Researcher: The target is a DUF6471 domain-containing protein from Alphaproteobacteria.

Target sequence: MAIVSDMVTIVTMEDAMSDLSKWEGQAKALLKSELKRRGVTYGQLVEKLETVGVSESEPNVRNKLSRGKFTAAFMMACLEAIDARELRL

Starting antibody Fv: VH: QVQLQQSGGGSVKPGGSLKLSCSASGFTVSSYIMSWVRQTPEKRLEWVASMGKDGVTRYPDTVKGRFTISRDTVKNIVYLQMSSLRSEDTAMYYCVREDKKMDYWGQGTTVTVSS VL: DVLLTQTPLSLPVSLGEQASISCRSSQSSLDSGSSNVFEWYLQKPGQSPKLLIYKISNRASGVPDRFSGSGSGTDFTLKISRVEAEDLGIYYCFQLFKRQRTFGGGTKLEIK

Folding the sequences together gives this model.
Amino acid sequence: MAIVSDMVTIVTMEDAMSDLSKWEGQAKALLKSELKRRGVTYGQLVEKLETVGVSESEPNVRNKLSRGKFTAAFMMACLEAIDARELRL
Amino acid sequence: QVQLQQSGGGSVKPGGSLKLSCSASGFTVSSYIMSWVRQTPEKRLEWVASMGKDGVTRYPDTVKGRFTISRDTVKNIVYLQMSSLRSEDTAMYYCVREDKKMDYWGQGTTVTVSS
Amino acid sequence: DVLLTQTPLSLPVSLGEQASISCRSSQSSLDSGSSNVFEWYLQKPGQSPKLLIYKISNRASGVPDRFSGSGSGTDFTLKISRVEAEDLGIYYCFQLFKRQRTFGGGTKLEIK
Repeated sequence: MAIVSDMVTIVTMEDAMSDLSKWEGQAKALLKSELKRRGVTYGQLVEKLETVGVSESEPNVRNKLSRGKFTAAFMMACLEAIDARELRL
Repeated sequence: QVQLQQSGGGSVKPGGSLKLSCSASGFTVSSYIMSWVRQTPEKRLEWVASMGKDGVTRYPDTVKGRFTISRDTVKNIVYLQMSSLRSEDTAMYYCVREDKKMDYWGQGTTVTVSS
Repeated sequence: DVLLTQTPLSLPVSLGEQASISCRSSQSSLDSGSSNVFEWYLQKPGQSPKLLIYKISNRASGVPDRFSGSGSGTDFTLKISRVEAEDLGIYYCFQLFKRQRTFGGGTKLEIK
């Protein structure tokens, strides 16, 4: 008498977490596009973030924008710091 | 309406301590940069403390280690703890809200440090 | 360290005259292309300072258009095209640069 085990379901959780990469890529592209349109360098962004009460370093900003793994709150702070009031999707 | 109501000033001798309070209404103190700016008897304006939205504090070297800015987000109050006070700390102290600019200033609290 | 030098220290004018106040920063941001916070404040007798100009040239809400700000790099100017009695007080420039907040020494505008 054989018993069959259903061992498949655990694997799908790793795949679901990887699906966020498309949205991280979109968030990164939107923020970089707004910076480029305004001619704002990462060094200038760090100084502008100071005006909205967010302390960052240029290496950390560069890393966040390279990875796209920043929070929505960080993105909102950046957009406010550069006076972006709307996004073009 | 945005209001900043200050209290806690007074006279102390050199080496003394004081804690200033700034009660905010019309906004949440953690949603803005909150700063302290003092005006000397010679009418110079000097920044002495800031706290960002992220809670990071910044101070000029003239007061670093002696002054501490803090906040109570439940009571909506910003504090300036001053210790090791010197005669050159005598000033009118202003609580200030920053929103990319210093848009609201409290009424000022006088601190006098003299023997 | 940033030093803001205001000139003149005292500026007597007649009503209706133009007034011009200069502020020079010891630190230039032009080399990096970065923009820095630069503002003007007015303190009328017996009052707290009030914002006049932010981002070099933007008038704050309720500020009359006779006030204008200009400048770049290290040199900044506040102009009042026609001085009125309510303009009396001490004018301060301000800069936020690399996490340091610095005020100029002040210019006292006096009506003759």

Modeller: The structures and binding effects here are all predictions, drawn from assessing modelled interfaces rather than from measurement.

Researcher: With each chain numbered sequentially, the first trial is VH D54R, in CDR-H2. What does reversing that charge do?

Modeller: Predicted affinity decreases sharply. The aspartate hydrogen-bonds to the backbone of target S55, and a long, positive arginine is probably a poor substitute in that role. The variant cannot be placed reliably on the target, so its contacts are unknown. The starting design remains the running best.

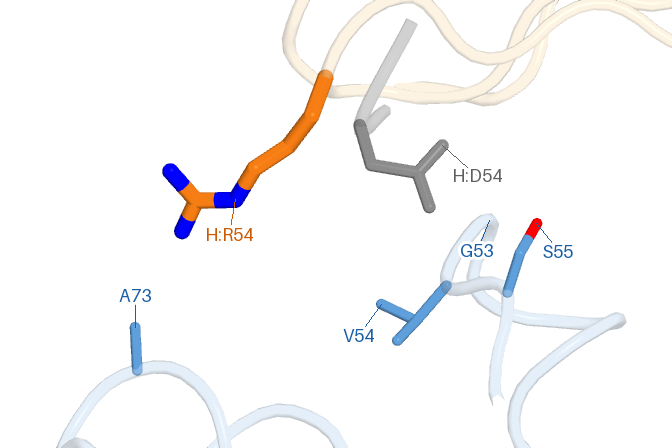
VH D54R is overlaid on the earlier design's pose, with the old side chain gray, the new one orange, and target G53, V54, S55 and A73 blue. The close-ups each come from a single predicted structure, whose polar contacts are dashed; a bond that most other predictions lack is treated as absent in the text.

Researcher: What about VH I33L, in CDR-H1?

Modeller: It ranks far lower and is dropped. The isoleucine rests against target T51, V52 and G53, while the leucine variant has no trustworthy binding arrangement. These side chains share their size and hydrophobic character, so I infer that shape matters here, particularly isoleucine's branch close to the backbone.

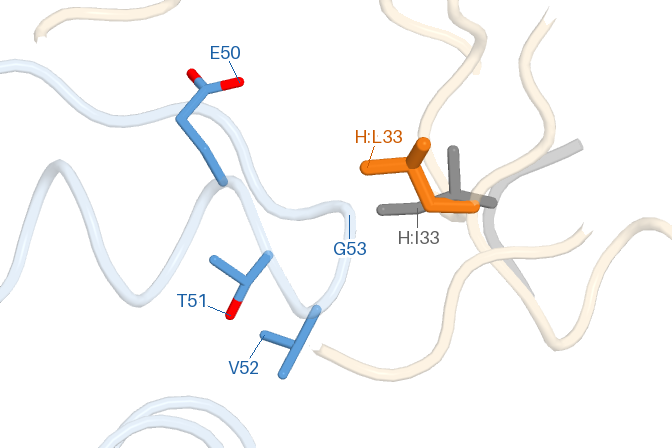
VH I33L is shown with target E50, T51, V52 and G53.

Researcher: How does VH K53I fare in CDR-H2?

Modeller: The calculation favors it, and it becomes the running best. The lysine lies against target V52 and hydrogen-bonds to its backbone. Isoleucine gives those up but keeps the main-chain hydrogen bond with target G53. Elsewhere, VH K100 gains a salt bridge to target E80, and a close approach between the negative VH D99 and that same glutamate disappears. The benefit may therefore be indirect, through better charge pairing in CDR-H3.

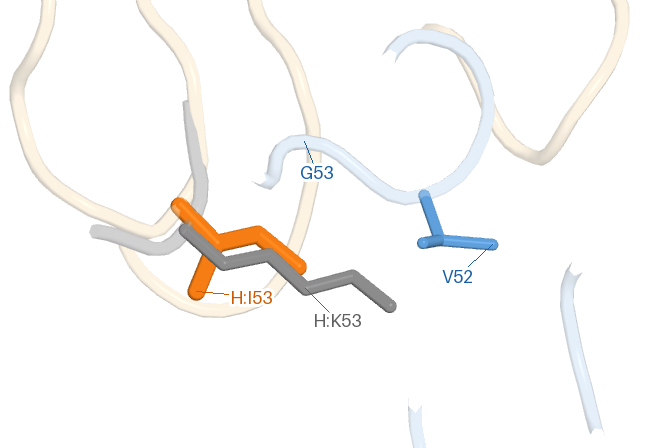
VH K53I appears beside target V52 and G53.

Researcher: With that carried forward, what does VH D54T do?

Modeller: It ranks far worse, so aspartate stays. In the running best, VH D54 hydrogen-bonds to the backbone of target S55 and shares a main-chain hydrogen bond with target G53. The threonine variant's placement is too uncertain to interpret. Being small and polar is apparently insufficient, and the site may need aspartate's charge or geometry.

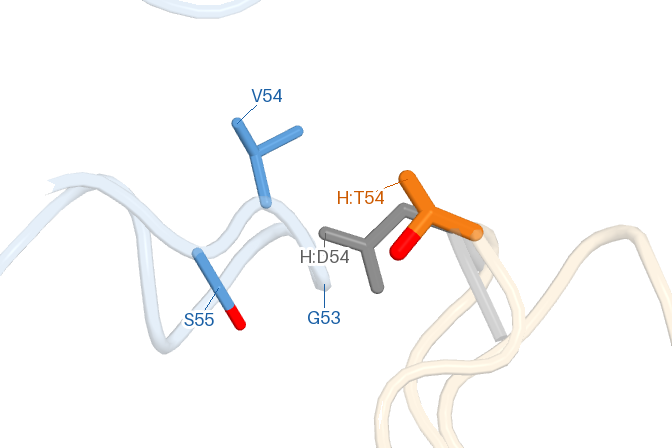
VH D54T is superimposed on the earlier design's pose near target G53, V54 and S55.

Researcher: And VH G52L, which adds a side chain in the same loop?

Modeller: Predicted affinity increases, making this the running best. Glycine only grazes target G53, whereas leucine lies across target E50, G53 and S55. VH I53 also settles against target G53, and VH D54 adds a hydrogen bond to target S55. In exchange, VH I33 loses its packing with target V52, and VH R58 loses its packing with target E50 and hydrogen bond to target S55. Filling the space beside the target loop plausibly outweighs those losses.

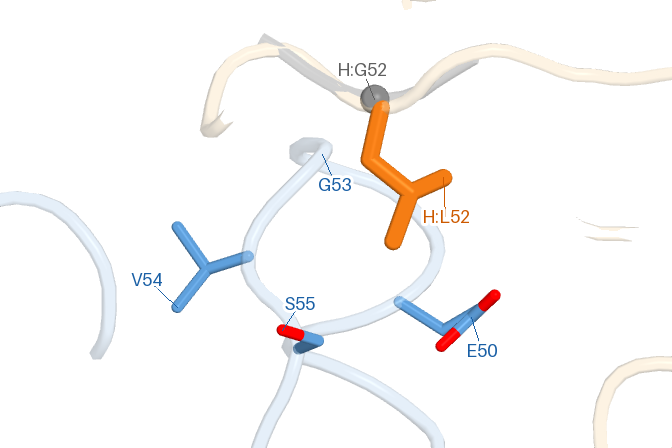
VH G52L is drawn with target E50, G53, V54 and S55.

Researcher: What happens with VL N58E, in CDR-L2?

Modeller: The ranking is essentially unchanged, and the swap is not kept. Neither asparagine nor glutamate holds a consistent contact with the target, which likely explains why the added charge matters little. A backbone hydrogen bond appears between VL S32 and target Q44, without evident benefit.

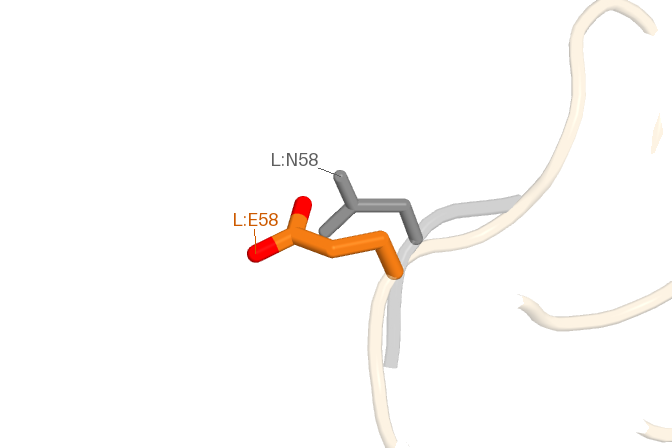
VL N58E is shown with no target residue near enough to draw.

Researcher: How about removing a CDR-L3 side chain with VL R99G?

Modeller: Predicted affinity holds about level, so the running best stands. The arginine's hydrogen bond to the backbone of target E56 goes, and glycine merely brushes target E47 and E50. Other residues may compensate: VL R101 forms a salt bridge with target E50, VL L96 packs against that glutamate, and VL V37 meets target T51.

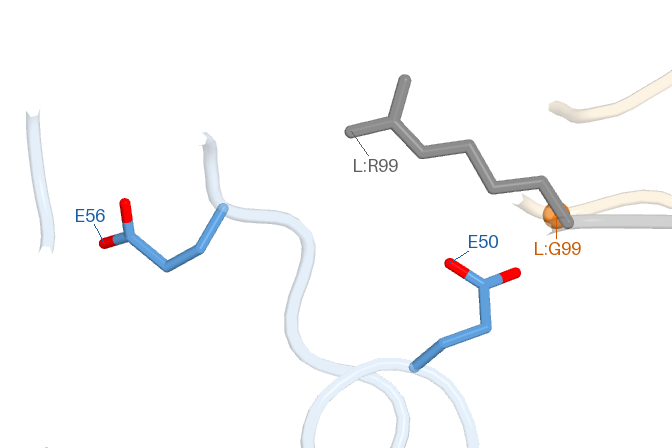
VL R99G appears with target E50 and E56.

Researcher: Back in CDR-H2, what does VH D54P give?

Modeller: It is disfavored by the calculation and set aside. Aspartate's hydrogen bonds with target G53 and S55 give way to a faint touch on target G53. VH L52 also loses its packing against target E50, though VH R58 regains its bond to target S55. Proline has neither a carboxylate nor a backbone NH. Together with arginine and threonine, it suggests that this loop depends on aspartate's particular hydrogen bonding.

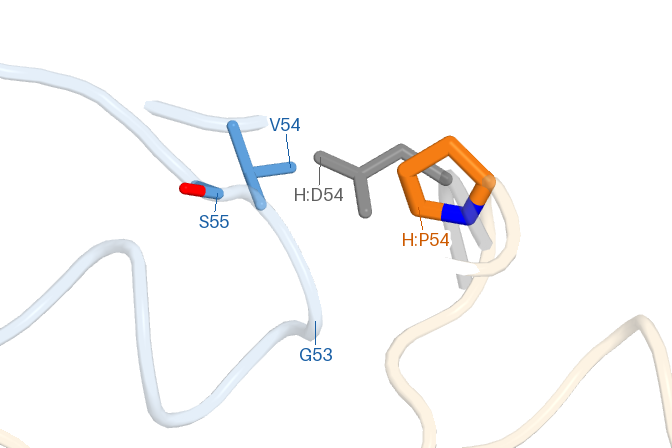
VH D54P is shown beside target G53, V54 and S55.

Researcher: What is the effect of VH D99L, in CDR-H3?

Modeller: It is expected to enhance affinity and joins the running best. The aspartate has no stable partner on the target, while leucine packs against target V52. VH R58 regains a hydrogen bond to target S55 as VH D54 loses one. The likely gain comes from replacing an unpaired charge near an acidic surface with a hydrophobic side chain suited to valine.

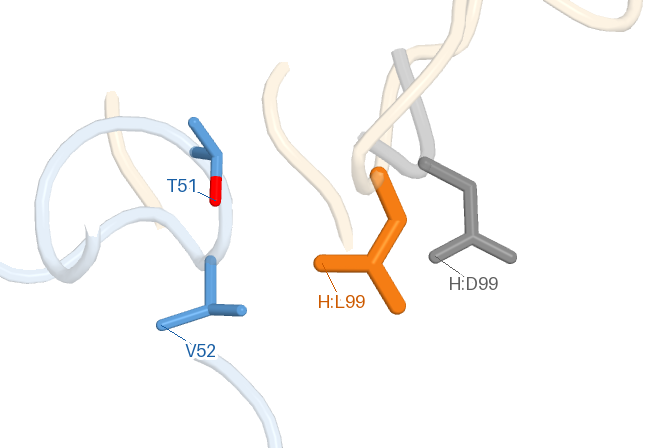
VH D99L is drawn with target T51 and V52.

Researcher: And VL L96E, in CDR-L3?

Modeller: The calculation strongly disfavors it, so leucine stays. Leucine skims target E50 and T51, and glutamate retains only the light contact with target E50. A hydrogen bond to target S55 also shifts from VH R58 to VH D54. These small changes hardly explain so large a drop, but placing a negative charge beside target E50 might.

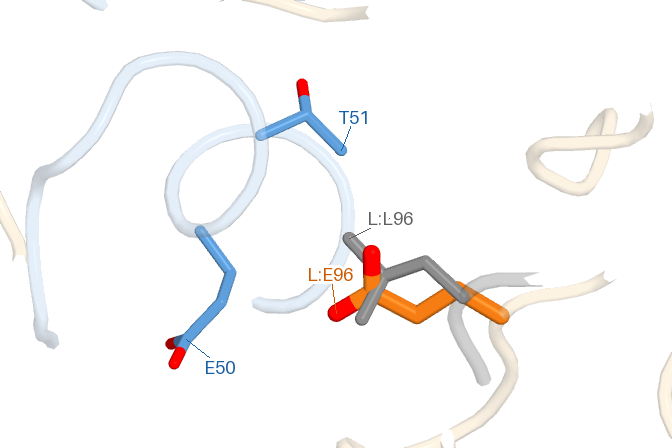
VL L96E appears next to target E50 and T51.

Researcher: How does VH L52E compare with the running best?

Modeller: It ranks far lower and is discarded. Where this CDR-H2 leucine spans target E50, G53 and S55, glutamate packs only against G53. The losses spread to the main-chain bond between VH D54 and target G53, the packing of VH V56 against target S55, and the salt bridge from VH R58 to target E50. An acid near target E50 probably unsettles a loop that leucine supports.

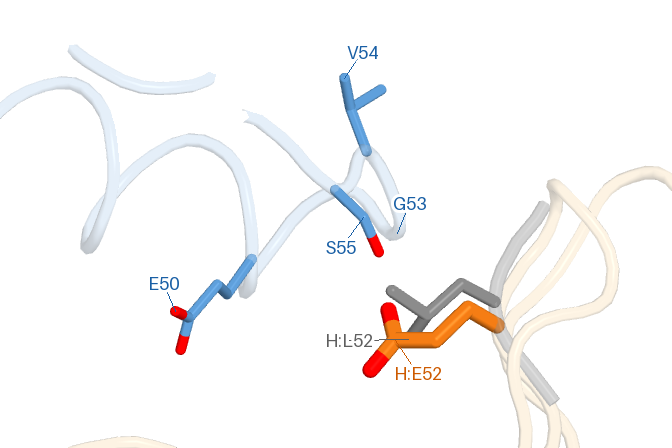
VH L52E is shown with target E50, G53, V54 and S55.

Researcher: What does VL S34N do in CDR-L1?

Modeller: It ranks about the same and is not adopted. Serine makes only glancing contact with target V40 and K48, and asparagine has no persistent partner, suggesting a peripheral position. VL R99 loses its salt bridge to target E50 at no apparent cost.

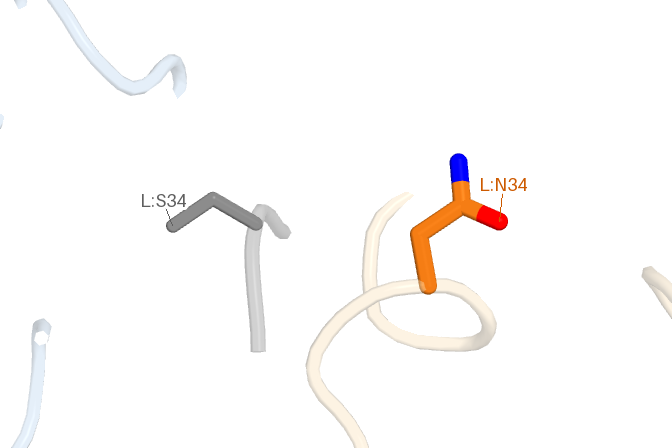
VL S34N is shown with the old binder overlaid on the new pose and no target residue close enough to draw.

Researcher: What about an aromatic ring in CDR-L3, with VL L96F?

Modeller: Predicted affinity hardly moves, and the running best keeps leucine. Phenylalanine turns light contact with target E50 and T51 into fuller packing, while a hydrogen bond to target S55 passes from VH R58 to VH D54. The position seems to accept either hydrophobic residue, unlike glutamate, but the extra packing brings no net reward.

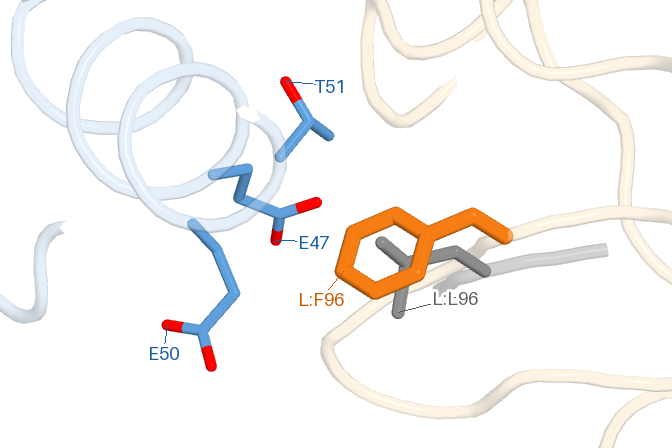
VL L96F is drawn with target E47, E50 and T51.

Researcher: How does VL S35P fare in CDR-L1?

Modeller: It ranks roughly level with the running best, which stays. Serine sits at the fringe of target K48, A81 and D83, and proline makes no lasting contact. Those faint contacts probably contribute little, and the loop appears to tolerate a more constrained backbone.

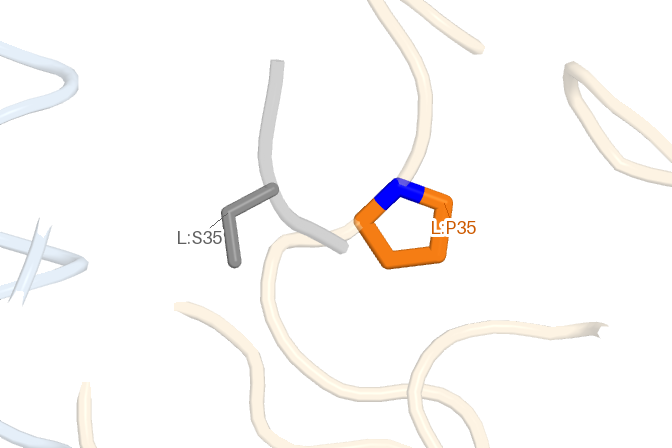
VL S35P appears with the old binder superimposed on the new pose and no target residue within drawing range.

Researcher: What happens with VH K100G, in CDR-H3?

Modeller: It is expected to reduce affinity greatly, so lysine is retained. Lysine packs along target T51, V52 and E80, hydrogen-bonds to the backbone of target E80, and forms salt bridges with target E80 and D83. Glycine preserves only the main-chain bond to target T51. VL V37 gains packing against that threonine, and a bond to target S55 moves from VH R58 to VH D54, without making up the loss. Lysine seems to suit this site by laying its hydrocarbon stem over the valine and bringing its charge to the acids.

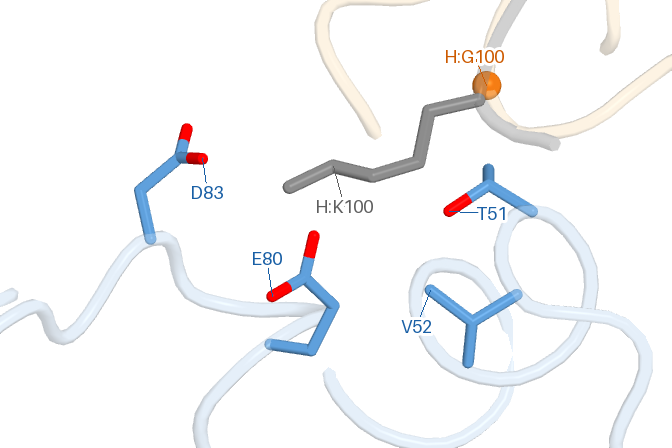
VH K100G is shown with target T51, V52, E80 and D83.

Researcher: And VL R99F, in CDR-L3?

Modeller: The calculation has no clear preference, so arginine remains. In this running best it packs against target E50, forms a salt bridge with it, and bonds to the backbone of target E56. Phenylalanine instead lies against target V46, E47 and E50, and VH D54 replaces VH R58 in a bond to target S55. As with glycine here, VL R101 pairs with target E50, which may be why the arginine is replaceable.

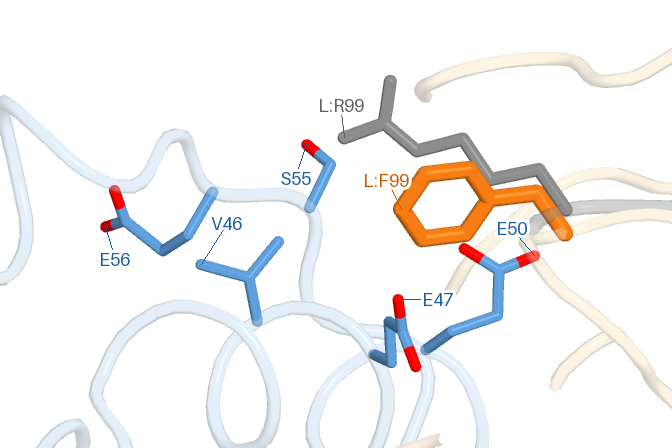
VL R99F appears with target V46, E47, E50, S55 and E56.

Researcher: What does VL S35L give in CDR-L1?

Modeller: Predicted affinity is about the same, and the swap is left out. Leucine loses serine's marginal contacts with target K48, A81 and D83 and finds no regular partner. Neighboring VL S34 gains packing and a hydrogen bond with target Q44, to no clear advantage. Like proline, leucine suggests that little depends on this side chain.

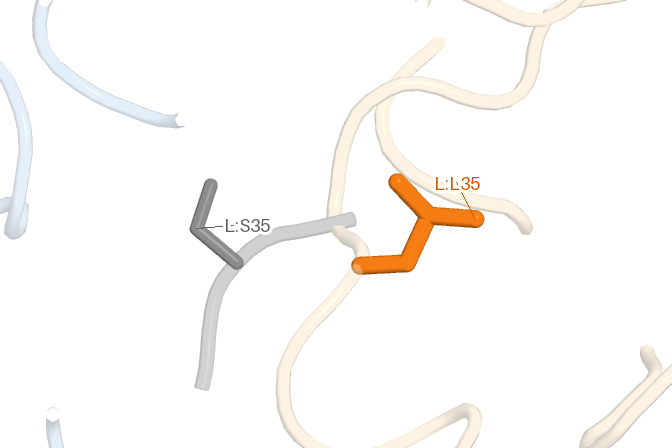
VL S35L is shown with the old binder placed on the new pose and no target residue near enough to include.

Researcher: How about VH R58K, which keeps the positive charge in CDR-H2?

Modeller: It ranks far worse and is not carried forward. Arginine forms a salt bridge with target E50 and a hydrogen bond with target S55, but lysine scarcely reaches either. VL R101 picks up a salt bridge to target E50 without rescuing the design. Arginine's reach and broad guanidinium group probably matter beyond its charge.

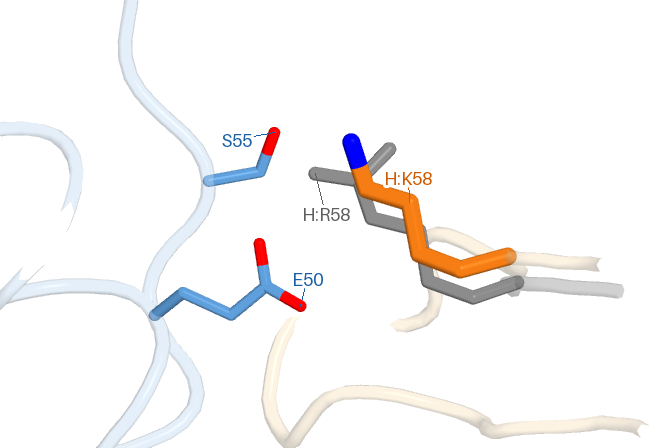
VH R58K is drawn beside target E50 and S55.

Researcher: Which design is best overall?

Modeller: The one combining VH G52L, K53I and D99L, with VL unchanged. It ranks far higher than the start, and its interface is predicted with confidence.

Final sequences: VH: QVQLQQSGGGSVKPGGSLKLSCSASGFTVSSYIMSWVRQTPEKRLEWVASMLIDGVTRYPDTVKGRFTISRDTVKNIVYLQMSSLRSEDTAMYYCVRELKKMDYWGQGTTVTVSS VL: DVLLTQTPLSLPVSLGEQASISCRSSQSSLDSGSSNVFEWYLQKPGQSPKLLIYKISNRASGVPDRFSGSGSGTDFTLKISRVEAEDLGIYYCFQLFKRQRTFGGGTKLEIK

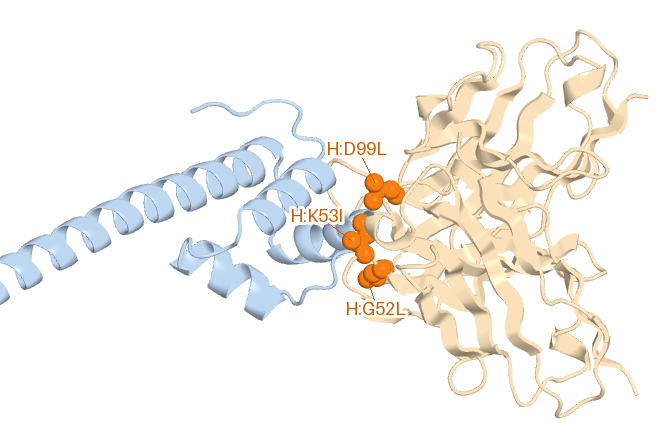
The whole final complex shows the target in pale blue and the binder in pale orange, with the side chains changed by VH G52L, K53I and D99L as orange spheres.

Researcher: What does this target want from a binder?

Modeller: The predictions favor hydrophobic side chains fitted around the target stretch from E50 to S55. That means isoleucine at VH 33, leucine at VH 52 over target G53, and leucine at VH 99 against target V52, with VH V56 resting on target S55. Isoleucine is preferred to lysine at VH 53, perhaps indirectly. They also favor specific polar partners: aspartate at VH 54 for the target loop's backbone, arginine at VH 58 for target E50, and lysine at VH 100 for target E80 and D83.

VL looks more permissive. VL K55 pairs with target D83, though no trial tests it, and the swaps at VL 34, 35, 58 and 99 make little difference. VL 96 takes leucine or phenylalanine.

The predictions argue against acids at VH 52 or VL 96, near target E50, against stripping the side chain from VH K100, and against replacing VH D54. They also caution against treating similar residues as interchangeable, since leucine at VH 33 and lysine at VH 58 each cost a great deal of predicted affinity.